The target is a ferredoxin from Gammaproteobacteria, with the sequence: MTNVIASSEDWVFLCKADEVAVGEIGTAKHPGGMDLAIFNVDGEFYVAVDRCTHGAASFYDEGELNGHILECAWHNGTFDVRSGAALTMPCRVPLRSFETQVIDGDIYINPRAKRFQKPD

The starting design is an 88-residue minibinder, with the sequence: EKKADKVELLYSDEDYLMIDVKKGDFEFNLNIEAENLPKNATVSDVTFTPFEVGDEVTVTFTLNGKEKTVTAKALDELVLYAEKADLQ

Predicted structure:
């Protein structure tokens, strides 16, 4: 694994890793000003758009994270935060997720979201 | 066609728009996957054809001052989804 410090490329700092405890949901701003959610899954950090793809619920404000399973508050559908996959109804549209690195206790993302590819 | 009473841009980037659309008591989340979208999107003037779950829905909106049209699928009462949208 290569340590990558933010450079003239796209990577941006979000927050310190110790601000989001294991099993918690954190929040930060995307460079464009939109809200992101930060998921700590056993010390591994995943980042996605904060608003649920099904209804407009905020994951940070109202979501529930159990391991890698994220539950949307309004209709209780779920996602896998590692891949962005929608797992249970009524959630059907995957999360919009970002590549994430933790460098010296600081969380960085590639602000260009990963393109989700559905498995066959 | 119906014209939205209120529109909120929930998220945008160069490949994605998530738009909350309200008309009276009716509300839906429009998810659009596309390419070459503006980095700093502004969305207004949303109109849409009346629809039921399972329908293809024509949605027209102003994106950074230009009128755009997408065809989205009504996945349920709250979610319209346009995958690989070809914005006109």
């Amino acid at each position: 694994m290569t340590n990558v410090i933010a450079s003239s490329e796209d990577w941006v700092f979000l927050c310190k890793a110790d601000e989001v405890a294991v099993g918690e949901i954190g929040t930060a701003k995307h460079p464009g000003g939109m809200d992101l959610a930060i998921f700590n899954v056993d010390g591994e950090f995943y980042v996605a758009v904060d608003r649920c793809t099904h209804g407009a619920a905020s994951f940070y404000d109202e979501g529930e994270l159990n391991g890698h399973i994220l539950e949307c508050a309004w209709h209780n559908g779920t996602f896998d935060v590692r891949s962005g996959a929608a797992l249970t109804m009524p959630c059907r549209v995957p999360l919009r997720s970002f590549e994430t690195q933790v460098i010296d206790g600081d969380i960085y993302i590639n602000p260009r979201a990963k393109r989700f590819q559905k498995p066959d | 066609e119906k014209k939205a009473d209120k529109v909120e841009l929930l998220y945008s980037d160069e490949d994605y728009l998530m738009i909350d659309v309200k008309k009276g008591d009716f509300e839906f989340n429009l998810n659009i996957e596309a390419e070459n979208l503006p980095k700093n999107a502004t969305v207004s003037d949303v109109t849409f054809t009346p629809f039921e779950v399972g329908d293809e829905v024509t949605v027209t909106f102003t994106l950074n001052g230009k009128e755009k049209t997408v065809t989205a699928k009504a996945l349920d009462e709250l979610v319209l989804y346009a995958e690989k949208a070809d914005l006109q």

The site centres on a target loop running from Arg51 to Ala56. Nearby loops contribute His75, Arg92 and Val93, and the target's strands supply a patch made of Met34, Val49, Arg96 and Phe98. The binder meets this surface mainly with its own strands. Its Tyr11 lies on the patch, its Glu8 and Asp13 form salt bridges with target Arg51 and Arg96 respectively, and its Asp76, Leu78 and Val79 gather around target His54. All structures and outcomes described here are computed predictions, untested by experiment.

The first variant has valine in place of Leu10, in the binder's first strand, and predicted affinity falls. Leucine rests against target Arg51 and Ala56, whereas with valine the complex cannot be modelled reliably. Valine is also hydrophobic, but it is shorter and branches nearer the backbone, so it may fail to reach the loop. The starting design remains the current lead.

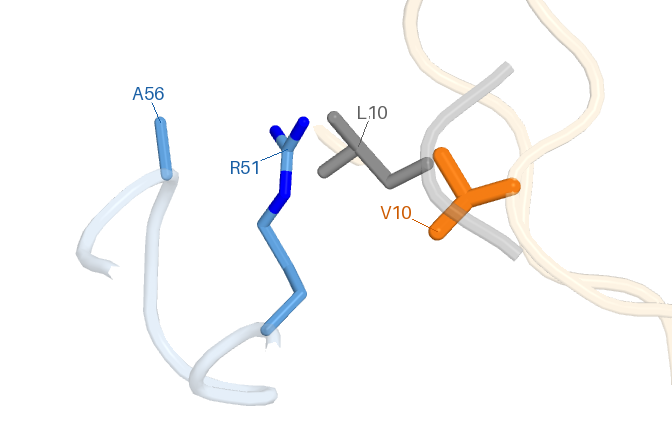
Valine (orange) in place of binder Leu10 (gray), with target Arg51 and Ala56 in blue. These views use one predicted model apiece and draw its polar contacts as dashes; a bond that most other predictions lack is treated as absent in the text.

Isoleucine in place of Leu78, in a binder loop, is expected to enhance affinity. Leucine touches target His54 and His75, while isoleucine keeps only the contact with His54. The contacts alone do not explain the gain, although the shifted branch may fit that histidine, or the binder's own loop, more comfortably. This variant becomes the current lead.

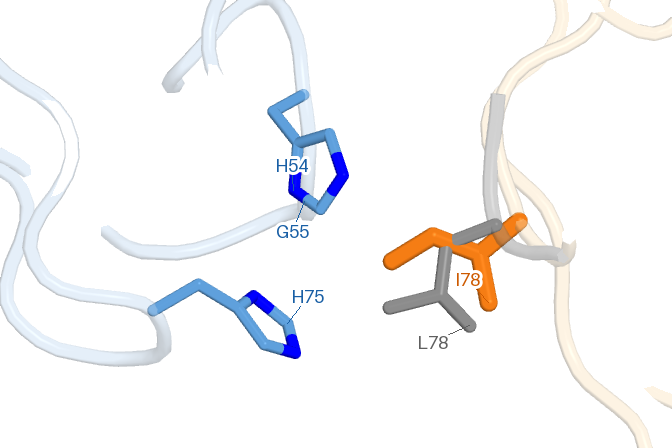
Isoleucine in place of binder Leu78, with target His54, Gly55 and His75.

With tryptophan in place of Met18, in the second strand, predicted binding is much weaker. Methionine lies against target Arg51 and Thr53, and the variant finds no well-defined position on the target. A slender, flexible side chain can follow the contour of a loop, where a rigid double ring probably crowds it. Met18 is retained.

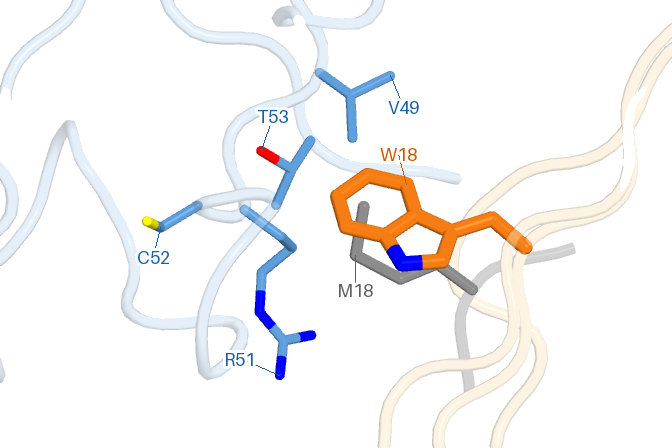
Tryptophan in place of binder Met18, with target Val49, Arg51, Cys52 and Thr53.

Histidine in place of Asn31, in the third strand, is predicted to be advantageous. It preserves the asparagine's hydrogen bond to the backbone of target Thr53 and also sets its ring against Thr53 and Val93. Elsewhere, binder Tyr16, Glu33 and Tyr81 all gain contact with target Phe116. The benefit plausibly comes from covering more surface without giving up the polar interaction. His31 joins Ile78 in the current lead.

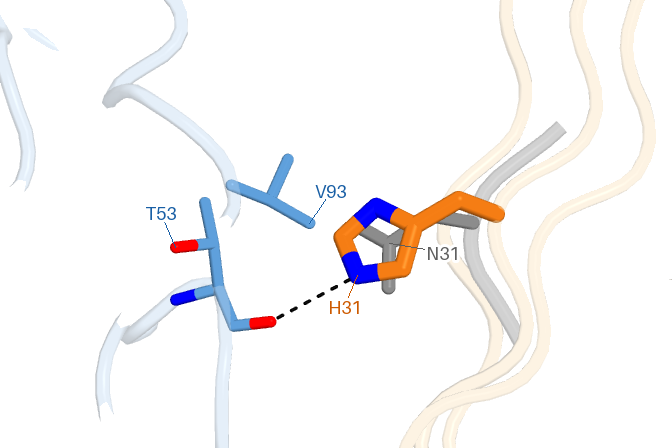
Histidine in place of binder Asn31, with target Thr53 and Val93.

The next variant carries glutamate in place of Tyr16, in the second strand, and predicted affinity falls sharply. Tyrosine lies against target Arg96 and Phe116; with glutamate, no dependable arrangement of the two proteins emerges. An acid might seem a natural partner for arginine, but both of these target side chains offer flat faces, which an aromatic ring probably covers better. The current lead keeps Tyr16.

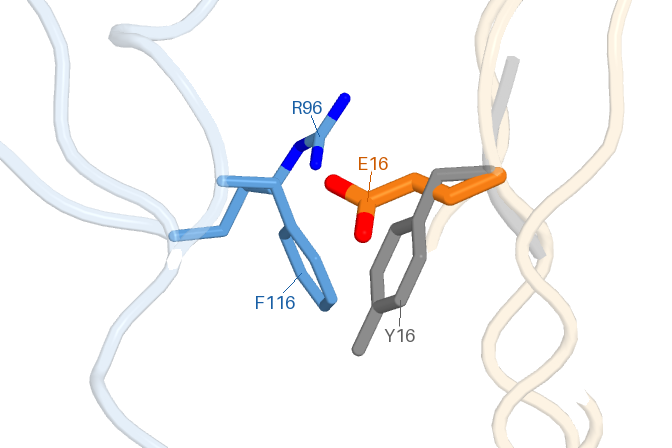
Glutamate in place of binder Tyr16, overlaid on the earlier design's pose, with target Arg96 and Phe116.

Aspartate in place of Asn29, in the third strand, is predicted to be severely damaging. In the current lead, asparagine forms hydrogen bonds to the backbone of target Cys52, Thr53 and His54, while the variant's placement is uncertain. Aspartate has nearly the same shape, but it is charged and its side chain cannot donate a hydrogen bond. A negative charge next to backbone carbonyl oxygens is a likely cause, and the replacement is discarded.

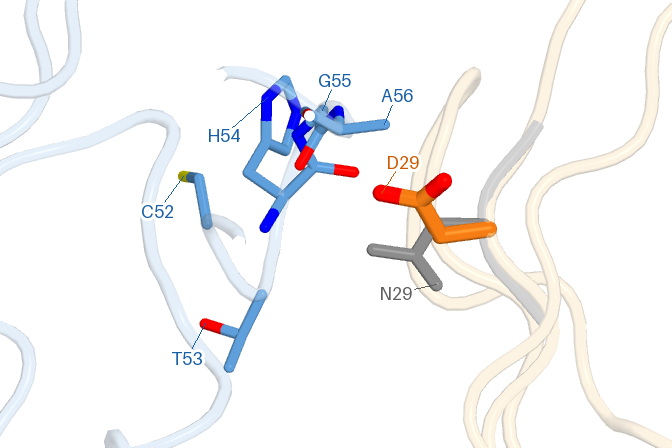
Aspartate in place of binder Asn29, overlaid on the earlier design's pose, with target Cys52 through Ala56.

A double variant has asparagine in place of Tyr16 and glutamine in place of Glu83, and its predicted binding is far weaker. Beforehand, Tyr16 contacts target Arg96 and Phe116, and Glu83, in the sixth strand, forms a salt bridge with target Lys118. Afterwards the complex is too uncertain to interpret. The ring and the charge disappear together, so neither loss can be blamed alone, although the earlier result at position 16 makes the ring a suspect. Neither replacement is kept.

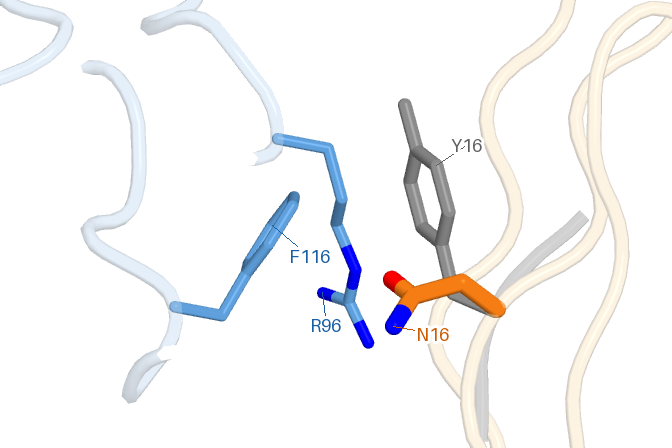
Asparagine in place of binder Tyr16, overlaid on the earlier design's pose, with target Arg96 and Phe116.

Arginine in place of Tyr81, in the sixth strand, is expected to reduce affinity. Tyrosine nestles against target Val93, Phe116 and Pro119, whereas arginine only grazes Val93 and Pro94. Binder Asp20 also loses its contact with target Ala56. The nonpolar surface around the tyrosine appears to suit a ring better than a flexible, charged side chain that prefers water, and Tyr81 stays.

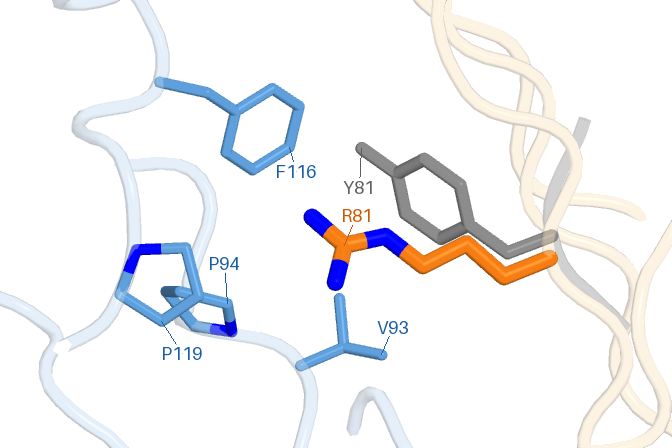
Arginine in place of binder Tyr81, with target Val93, Pro94, Phe116 and Pro119.

With methionine in place of Asn29, predicted affinity rises. The hydrogen bonds to the backbone of target Cys52, Thr53 and His54 give way to a nonpolar contact with target Ala56, and binder Glu33 loses touch with target Phe116. A polar group must shed water to bond across an interface, so the asparagine may have been worth less than its contacts suggest. Methionine also avoids the charge that aspartate brought here. Met29 enters the current lead.

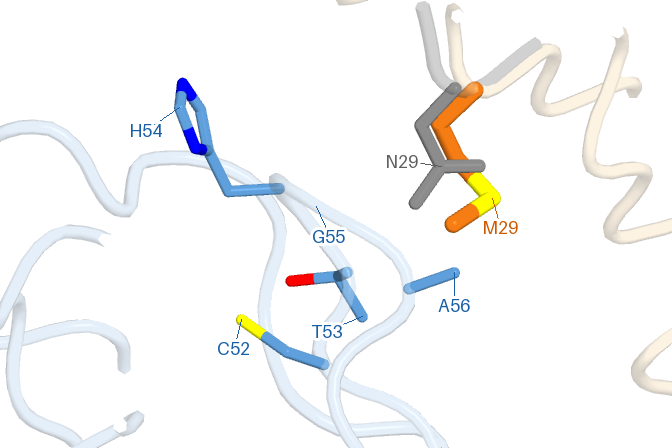
Methionine in place of binder Asn29, with target Cys52 through Ala56.

Serine in place of Lys23, in the second strand, is predicted to be harmless but brings no clear gain. Neither side chain makes a lasting contact with the target, which is probably why the change in length and charge matters so little. The current lead continues with Lys23.

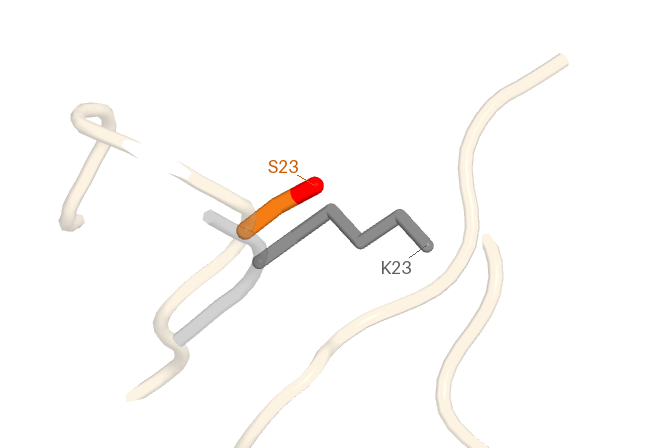
Serine in place of binder Lys23, with no target residue near enough to be drawn.

When aspartate stands in place of Leu10, predicted binding is weaker. Both residues lie against target Arg51, but aspartate forms no salt bridge with it, despite the opposite charge. A new contact between binder Met29 and target Thr53 does not make up the difference. Position 10 may meet mainly the hydrocarbon part of the arginine, for which leucine is the better partner. Leu10 is retained.

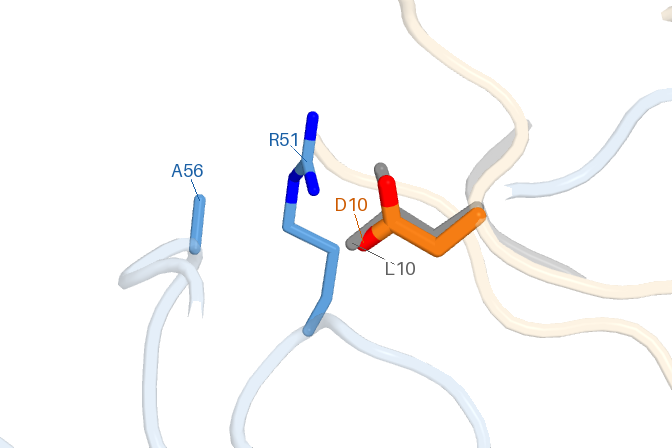
Aspartate in place of binder Leu10, with target Arg51 and Ala56.

Proline in place of Leu10 is predicted to be very harmful. Where leucine rests on target Arg51, the proline variant yields no trustworthy model of the complex. Proline lacks the backbone hydrogen used in strand pairing and restricts the chain's geometry. It may therefore distort the strand that also carries binder Glu8, Tyr11 and Asp13. The current lead is unchanged.

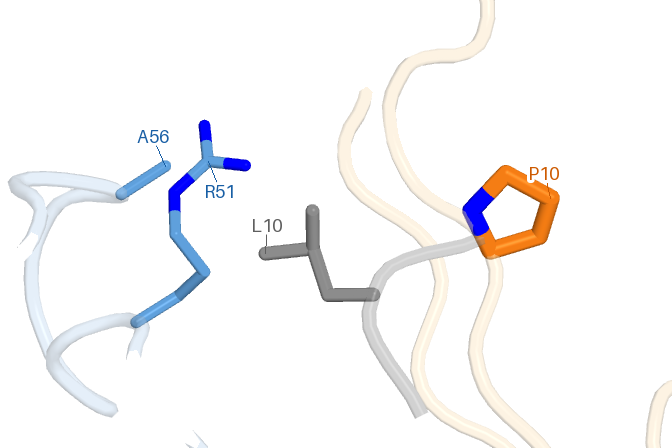
Proline in place of binder Leu10, overlaid on the earlier design's pose, with target Arg51 and Ala56.

Another variant combines arginine in place of Asp20, in the second strand, with tyrosine in place of Phe48, in a loop, and predicted affinity rises. Arginine keeps the contact with target Ala56 but brings its positive charge close to target Arg51, which would ordinarily be unfavorable. Binder position 48 has no persistent contact with the target in either form. These contacts do not account for the gain, and neither replacement can be credited separately. Both pass into the current lead.

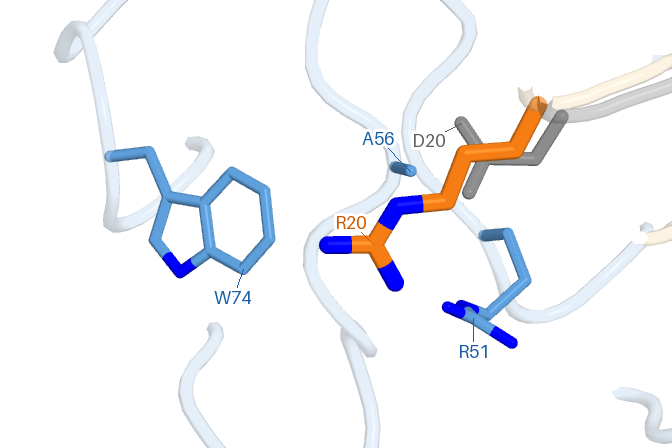
Arginine in place of binder Asp20, with target Arg51, Ala56 and Trp74.

Alanine in place of Leu10 is expected to reduce affinity greatly. In the current lead, leucine spans target Arg51 and Ala56, but alanine reaches only Arg51. The loss comes despite new contacts elsewhere: binder Tyr11 touches target Ala113 and hydrogen bonds to its backbone, and binder Met18 meets target Val49. Taken with the valine, aspartate and proline variants, this suggests that position 10 needs both the reach and the nonpolar character of leucine, which is kept.

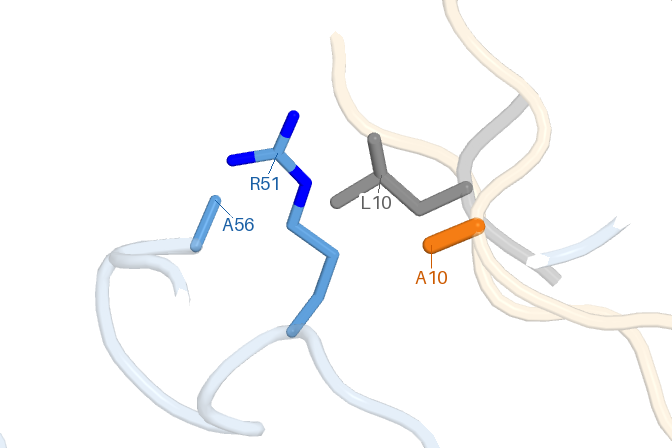
Alanine in place of binder Leu10, with target Arg51 and Ala56.

Asparagine in place of Met29 restores the starting residue, and predicted affinity falls. Hydrogen bonds to the backbone of target Cys52 and His54 return, but target Ala56 loses its contacts with binder positions 29 and 10. Binder Asp15 gains a salt bridge with target Arg96, while binder Arg20 bonds to the backbone of target Gly55 and is no longer close to Arg51. These attractive-looking polar changes do not compensate, which suggests that covering Ala56 matters more. Met29 stays.

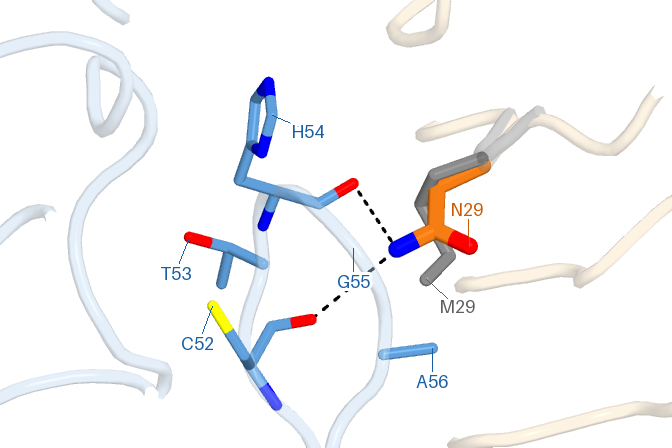
Asparagine in place of binder Met29, with target Cys52 through Ala56.

Tryptophan in place of Tyr11, in the first strand, is predicted to be tolerated, with little change either way. The larger ring keeps target Met34, Val49 and Phe98, adds His30 and Leu36, and gives up Arg96. Binder Leu9 also reaches target Met34, and binder Asp15 forms a salt bridge with target Arg112. The patch seems to have room for either aromatic residue, with gains and losses roughly in balance. The current lead retains Tyr11.

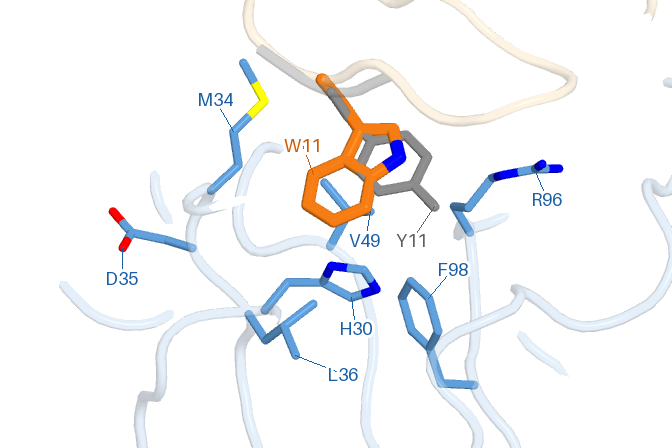
Tryptophan in place of binder Tyr11, with target His30, Met34, Leu36, Val49, Arg96 and Phe98.

The best design overall carries Arg20, Met29, His31, Tyr48 and Ile78. Its predicted binding is far stronger than that of the starting design, and its interface is modelled with confidence. Its sequence is: EKKADKVELLYSDEDYLMIRVKKGDFEFMLHIEAENLPKNATVSDVTYTPFEVGDEVTVTFTLNGKEKTVTAKALDEIVLYAEKADLQ

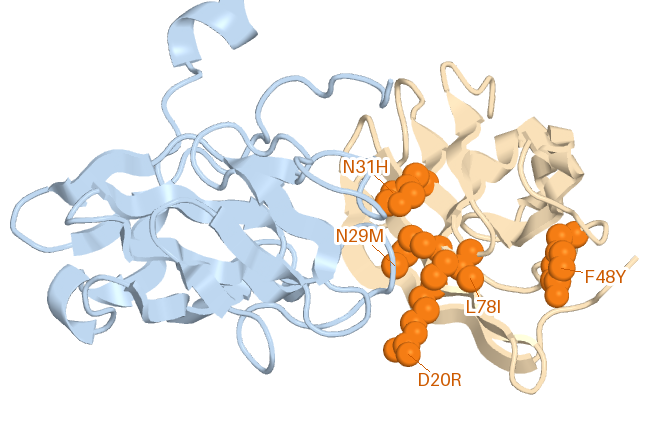
The whole final complex, with the target in pale blue, the binder in pale orange and the side chains that differ from the start as orange spheres.

Against this ferredoxin, the predictions favor a binder that covers the loop from Arg51 to Ala56 with well-fitted, mostly nonpolar side chains. These are leucine at binder position 10 against target Arg51 and Ala56, methionine at 18 against Arg51 and Thr53, methionine at 29 against Ala56, and isoleucine at 78 against His54. At position 31 they favor histidine, which combines a bond to the backbone of target Thr53 with contact to Val93. Binder Arg20 and Tyr48 are supported only as a pair.

Around that loop, the predictions favor aromatic rings: tyrosine at binder position 16 against target Arg96 and Phe116, tyrosine at 81 against Val93 and Phe116, and tyrosine or tryptophan at 11 on the patch around Val49. The salt bridges of binder Glu8 and Asp13 persist in the final model, as do the hydrogen bonds from binder Asp76 to target His54 and from the backbone of binder Leu75 to target Arg92, although no variant tests them.

The replacements to avoid, by these predictions, are shorter side chains or proline at binder position 10, a bulky ring at 18, an acid at 29, and polar or charged residues that remove the ring at 16 or 81. An acid placed beside a target arginine is not expected to repay the loss of a close-fitting nonpolar or aromatic contact.